The target is the molybdopterin synthase sulfur carrier subunit from Actinomycetota.

Target sequence: MAQVHFSAGLRELTEGLAQVEVDASTVRGLITALDEMFPGVGDRLSEASSVAIDGEIFTDAEYEPVSENSEVHFLDIFQGG

Starting minibinder sequence: PPPPSAAEITFRFIRRMVERLRRIDAGEVTPEGVDEEAEEIRRSLPNEEQAQDYAEFFRAVANRALERRRRAAQQ

Every structure and every change in binding described here is a computational prediction, and none has been confirmed by measurement.

The first round changes binder P to G at position 1, D to E at position 53 and R to V at position 64. P1 has no lasting target contact. In the third helix, D53 lies against target S7 and A8 and hydrogen bonds to the backbone of A8 and G9, while R64 forms salt bridges with target D54 and E71. If these substitutions are introduced, binding is predicted to improve greatly, and the variant becomes the incumbent, the best design so far.

E53 keeps the backbone bonds and adds a hydrogen bond to target S7, despite sitting near the like charge of target D76. V64 packs against target D54, G55 and E71, G1 makes no steady contact, and the first helix loses some contacts. Glutamate's longer reach and valine's compact shape may both help, but their contributions cannot be separated.

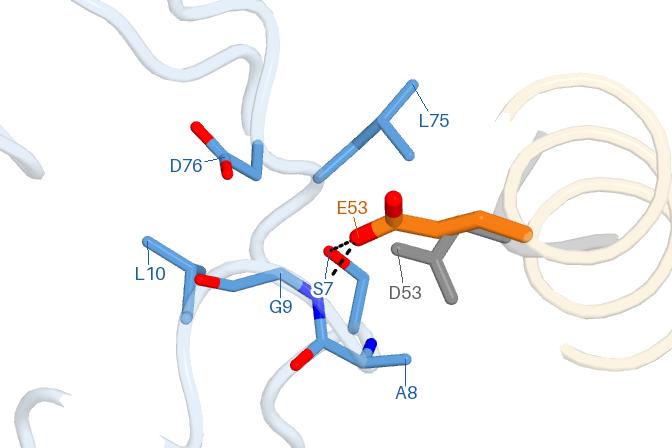
D to E at binder position 53 near target S7, A8, G9 and D76, with the old side chain gray, the new one orange and target residues blue. The close-ups each come from a single predicted structure, whose polar contacts are dashed; the description keeps to bonds found in a majority of the models.

The next round changes R to M at position 20, in the first helix, and G to D at position 33, in the second. Neither original residue steadily touches the target. The pair is predicted to weaken binding and is discarded. The new residues make no steady contact either, but binder V18 loses target I57, and E53 loses part of its hold on target S7 and A8. An indirect shift in how the helices sit may be responsible.

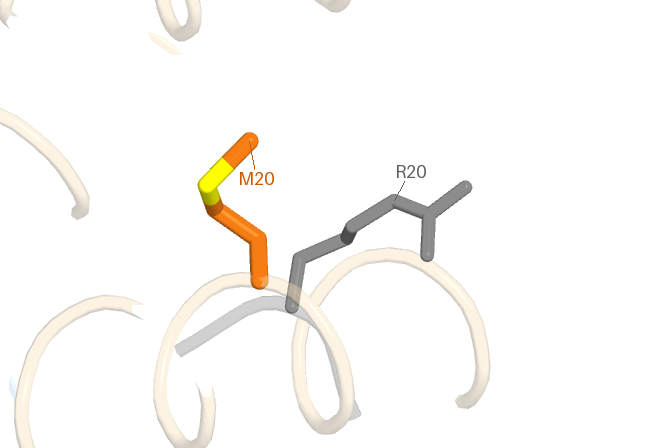
R to M at binder position 20, with no target residue close enough to be drawn.

Next come V to I at position 18, where the first helix rests on target I57, and E to S at position 53, which hydrogen bonds to the target's S7 to G9 segment. With these substitutions, the binder is expected to hold the target about as firmly, so the incumbent stays. I18 still packs on target I57, while the short S53 only grazes the target. Losing glutamate's bonds may be offset by removing its charge from beside target D76, or by the larger residue at 18.

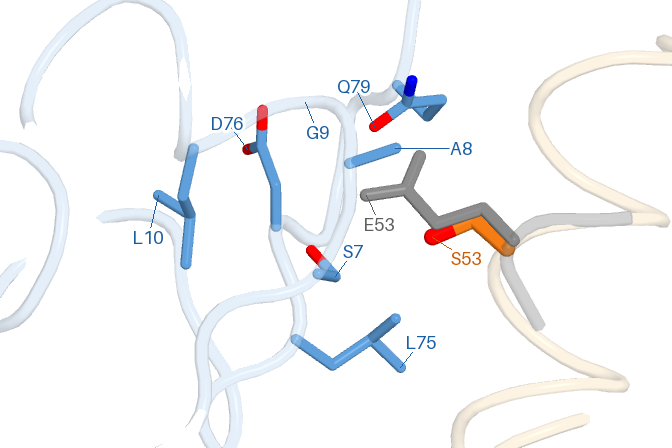
E to S at binder position 53, near target S7, A8, G9 and D76.

The fourth round makes V to Q at position 18 and V to S at position 64. The first valine contacts target I57, the second target D54, G55 and E71. There is reason to expect binding that is neither stronger nor weaker, and the incumbent is retained. Q18 keeps the packing and adds a hydrogen bond to the backbone of target I57, whereas S64 merely brushes target E71 and H73. A gain at one site may cancel a loss at the other.

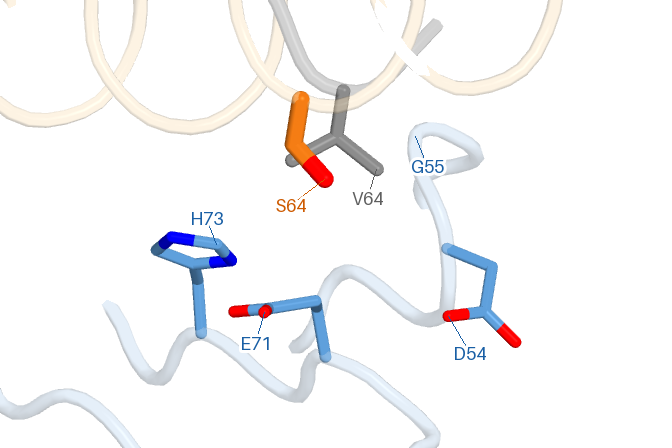
V to S at binder position 64, near target D54, G55, E71 and H73.

The following round changes D to L at position 25, which has no steady contact, and Y to F at position 54, which packs against target L75. If both are introduced, binding is predicted to improve, and this variant becomes the incumbent. F54 contacts target I77 as well as L75, L25 lightly touches target G55 and E56, and binder R68 packs against target D54. Dropping the hydroxyl may suit the hydrophobic patch, and dropping a negative charge may suit the acidic loop, but neither is tested alone.

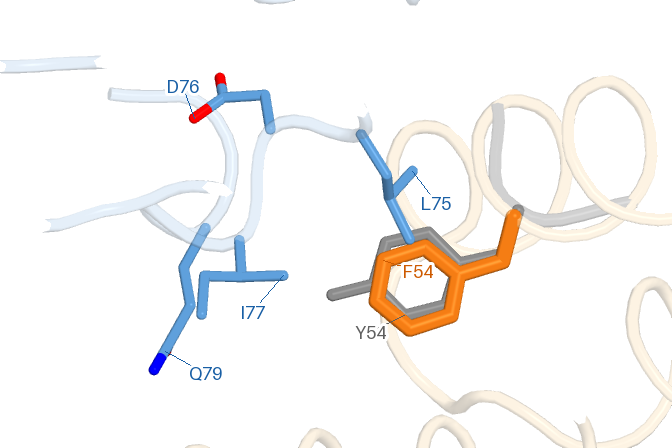
Y to F at binder position 54, near target L75 and I77.

Round six makes A to V at position 6, which has no steady contact, and Q to S at position 50, which grazes target Q79. These substitutions weaken predicted binding and are not kept. Neither new residue holds a target contact. So small a change at the interface does not readily explain the result.

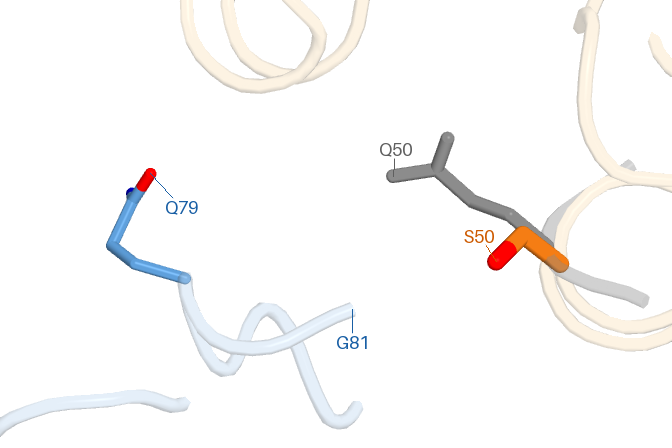
Q to S at binder position 50, near target Q79 and G81.

Round seven changes L to I at position 21, V to T at position 64 and A to V at position 65. L21 packs on target I57, V64 on target D54, G55 and E71, and A65 on target G55. With these three, the binder is modelled to hold the target far less firmly, and the incumbent stands. I21 only skims target G55 and I57, T64 retains just target E71, and V65 still meets target G55. Even conservative substitutions alter shape, and these probably spoil the close fit around this target loop.

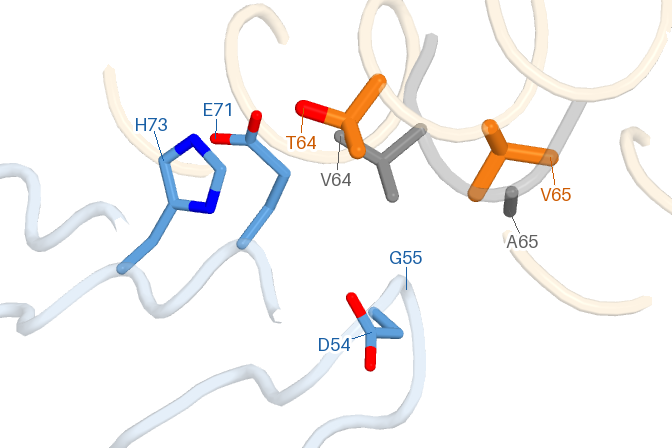
V to T at binder position 64 and A to V at 65, near target D54, G55 and E71.

The eighth round makes I to M at position 14, which contacts target I77, and V to L at position 61, which sits against target A52, G55 and H73. There is reason to expect much weaker binding, so both are dropped. No reliable complex is predicted, leaving no new contacts to inspect. Leucine may be too long for the space that valine fills, though the methionine could also be responsible.

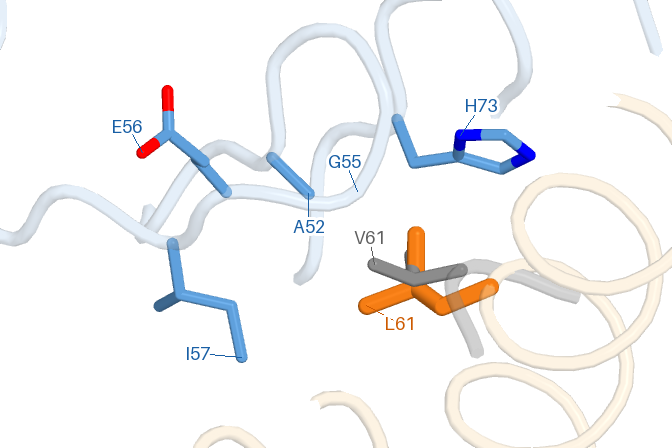
V to L at binder position 61, near target A52, G55 and H73.

Next, V to L at position 64 is paired with R to E at position 68. V64 lies on target D54, G55 and E71, and R68 packs against target D54 and hydrogen bonds to its backbone. If this pair is introduced, binding is predicted to weaken sharply, and the incumbent remains. The model finds no dependable binding arrangement. Glutamate cannot donate arginine's hydrogen bond and brings negative charge toward an acidic patch, which plausibly accounts for some of the loss.

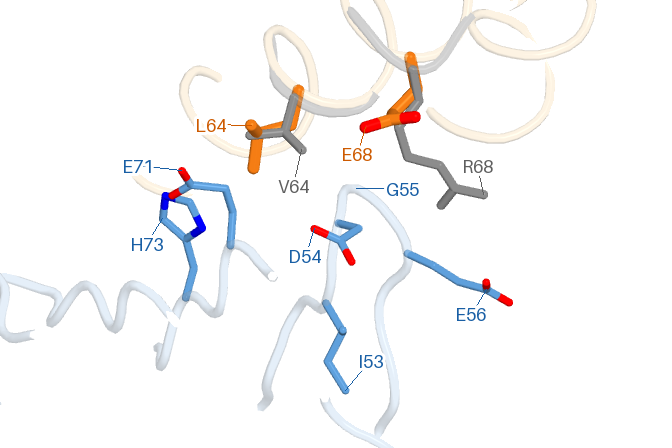
V to L at binder position 64 and R to E at 68, near target D54, G55 and E71.

Round ten changes E to F at position 53, F to M at position 57 and R to Y at position 68. E53 bonds to target S7, A8 and G9, and R68 to target D54. Between them, binder F57 spreads across target A52, I57, H73, F74 and L75. The combination greatly weakens predicted binding and is rejected. The binder cannot be placed with confidence, and with three contact sites altered at once, no single cause can be assigned.

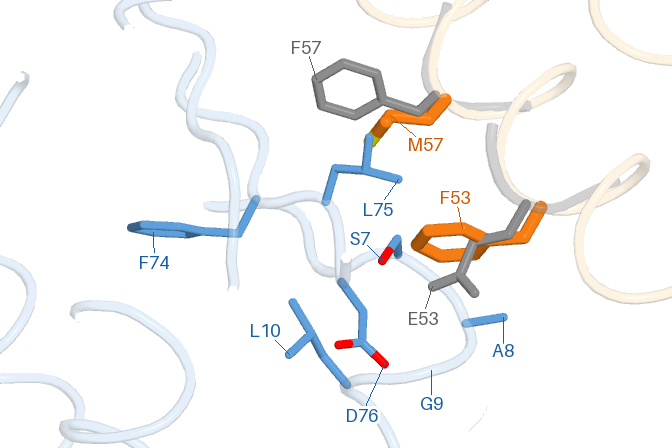
E to F at binder position 53 and F to M at 57, laid onto the earlier design's pose near target S7, A8, F74 and L75.

Round eleven makes V to I at position 18, beside target I57, and F to L at position 57, on the target's strands. With these, the binder is expected to hold the target much less firmly, and the incumbent is unchanged. I18 keeps its contact, but L57 reaches only target H73 and L75, and binder E53 loses its bonds to target S7 and G9. Because I18 appeared earlier without a net loss, leucine is the likelier cause, being hydrophobic but less broad than the ring.

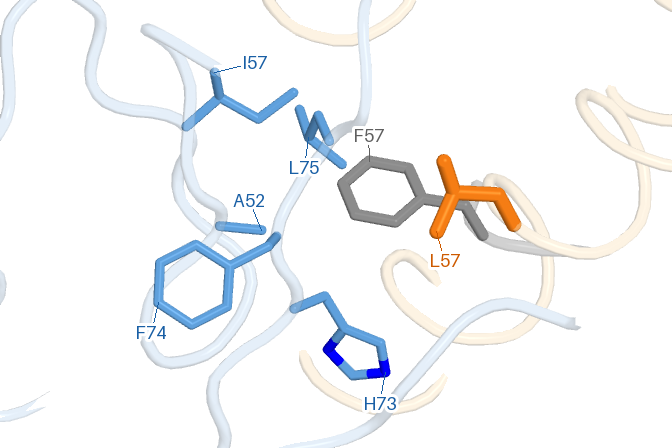
F to L at binder position 57, near target A52, I57, H73, F74 and L75.

The twelfth round changes L to I at position 25, E to S at position 56 and F to L at position 57. Binder L25 brushes target G55 and E56, binder E56 has no steady contact, and F57 covers the strand surface. There is reason to expect far weaker binding, and none is kept. I25 grazes target G55, S56 stays out of contact, and L57 packs only on target L75 and I77. Binder E53 again loses its bonds to target S7 and G9, suggesting that the ring also helps seat its helix.

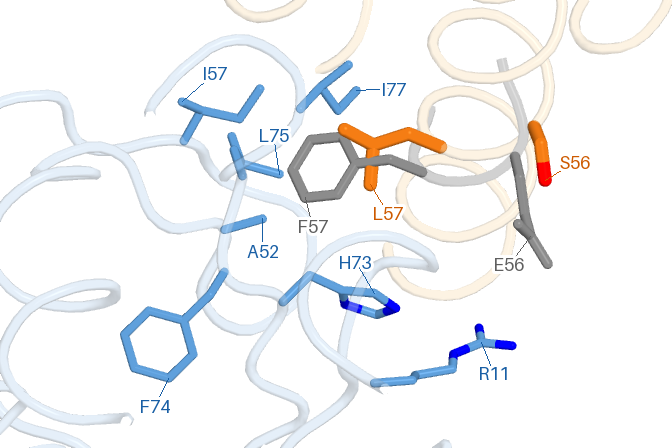
F to L at binder position 57 and E to S at 56, near target I57, H73, L75 and I77.

Round thirteen makes V to Q at position 18, which packs on target I57, and I to V at position 24, which has no steady contact. If these are introduced, binding is predicted to improve, and the variant becomes the incumbent. Q18 again hydrogen bonds to the backbone of target I57 while packing against it, and binder T10 gains a hydrogen bond to target Q79. V24 stays out of contact. Glutamine's amide is the plausible contributor, with V64 retained this time, although an indirect effect of V24 cannot be excluded.

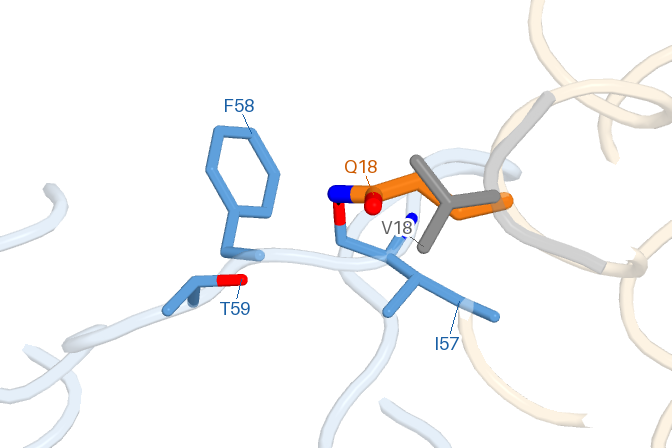
V to Q at binder position 18, near target I57, F58 and T59.

Next come A to P at position 6, Q to R at position 18 and R to K at position 68. A6 grazes target Q79, while Q18 and R68 bond to the backbone of target I57 and D54, respectively. Together the substitutions have little effect on predicted binding, so the incumbent stays. P6 remains peripheral, R18 keeps the backbone bond and adds one to target T59, and K68 loses its bond and only brushes target D54. The gain and loss may balance.

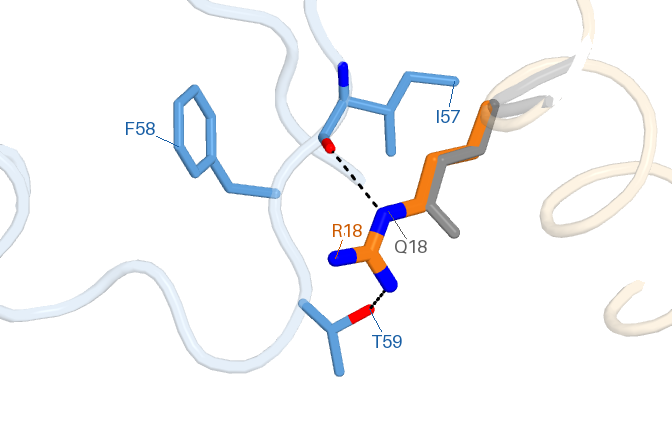
Q to R at binder position 18, near target I57, F58 and T59.

Round fifteen changes F to M at position 57, the broad contact with the target's strands, and A to I at position 65, which faces target G55. With this pair, the binder is predicted to hold the target far less firmly, and it is set aside. No trustworthy complex emerges. Flexible methionine may be a poor replacement for a flat ring, and isoleucine may crowd the target loop.

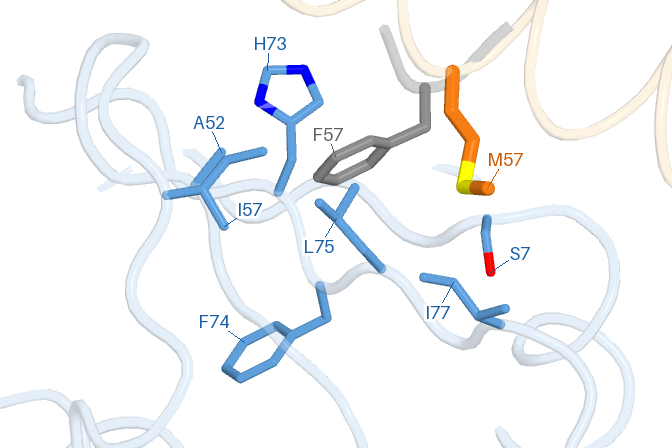
F to M at binder position 57, near target A52, I57, H73 and L75.

The same residues, on the strands and against target G55, are then changed differently: F to H at position 57 and A to P at position 65. There is reason to expect much weaker binding, and the incumbent holds. Again the binder's placement is uncertain. Histidine is smaller and more polar than phenylalanine, and proline disrupts helical hydrogen bonding, so either could be the cause.

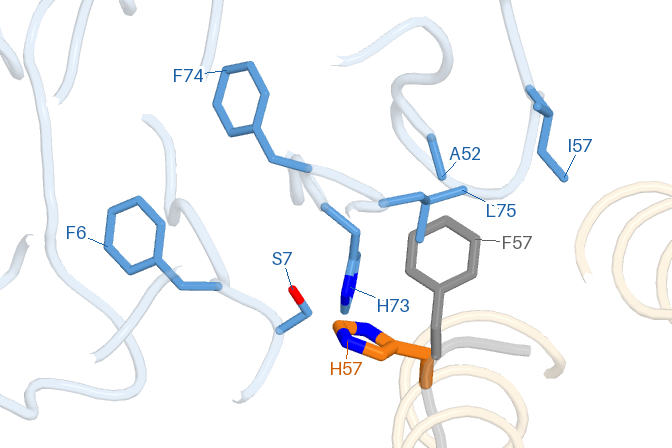
F to H at binder position 57, near target A52, I57, H73 and L75.

Round seventeen makes E to Q at position 53, which bonds to target S7, A8 and G9, and A to G at position 60, which lightly touches target H73. If both are introduced, binding is predicted to weaken greatly, so neither is adopted. Q53 keeps the bonds to target S7 and G9 but loses that to A8, G60 still grazes target H73, and binder T10 loses its bond to target Q79. Since serine at 53 was tolerated in another pairing, destabilization of the helix by glycine may matter more than these modest contact changes.

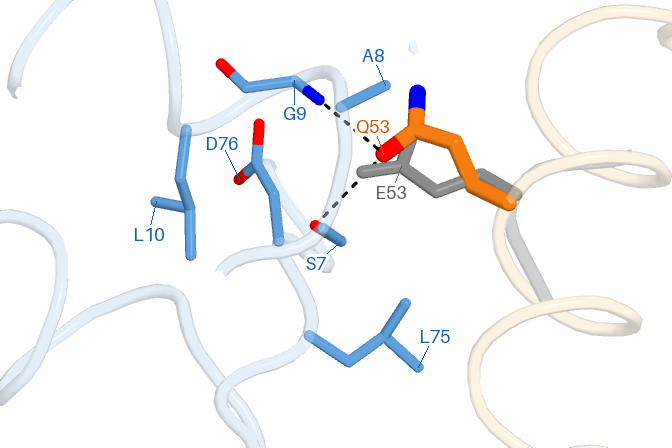
E to Q at binder position 53, near target S7, A8, G9 and D76.

Round eighteen changes T to W at position 10 and F to W at position 54. T10 packs on target I77 and bonds to target Q79, and F54 rests on target L75. The substitutions weaken predicted binding and are discarded. W10 keeps target I77 but loses the hydrogen bond, while W54 contacts target L75 and I77. The extra bulk apparently does not repay the lost bond or a poorer fit.

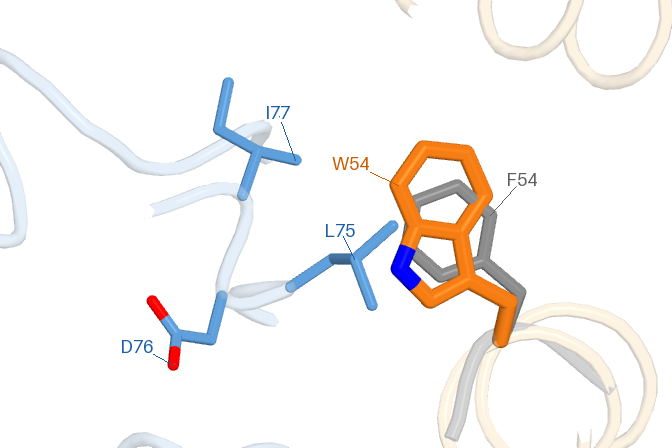
F to W at binder position 54, near target L75, D76 and I77.

The best design is therefore the incumbent from round thirteen, which carries G1, Q18, V24, L25, E53, F54 and V64. It has a confidently modelled interface and is predicted to bind far better than the starting design.

Final sequence: GPPPSAAEITFRFIRRMQERLRRVLAGEVTPEGVDEEAEEIRRSLPNEEQAQEFAEFFRAVANVALERRRRAAQQ

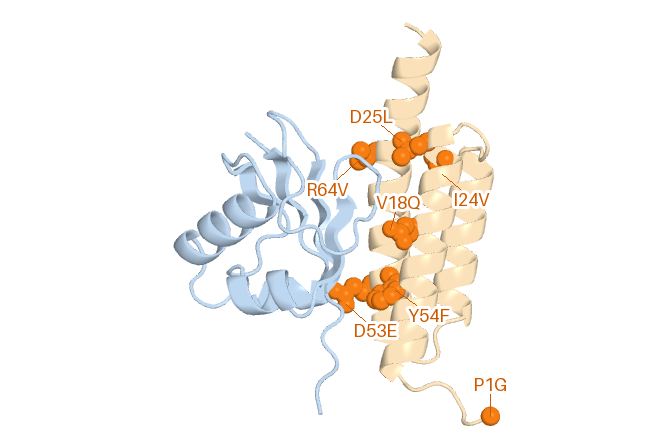
The final complex, with the target pale blue, the binder pale orange and side chains that differ from the start as orange spheres.

The predictions favor a binder whose third helix lays a phenylalanine at position 57 across target A52, I57 and H73 to L75. Every variant replacing it fares much worse, although each carries other substitutions too. Beside it, they favor phenylalanine at 54 against target L75, and compact V61, V64 and A65 around target G55. In the first helix, binder I14 and L21 provide hydrophobic contacts with target I77 and I57, respectively.

Around this core, the predictions favor polar side chains that reach the target backbone: glutamine or arginine at 18 for target I57, arginine at 68 for target D54, and glutamate at 53 for target A8 and G9, though serine at 53 and lysine at 68 are tolerated in combination. Threonine at 10 adds a bond to target Q79. The combined substitutions argue against larger hydrophobic residues at 61, 64 and 65, paired tryptophans at 10 and 54, negative charge at 68, and glycine or proline within the third helix.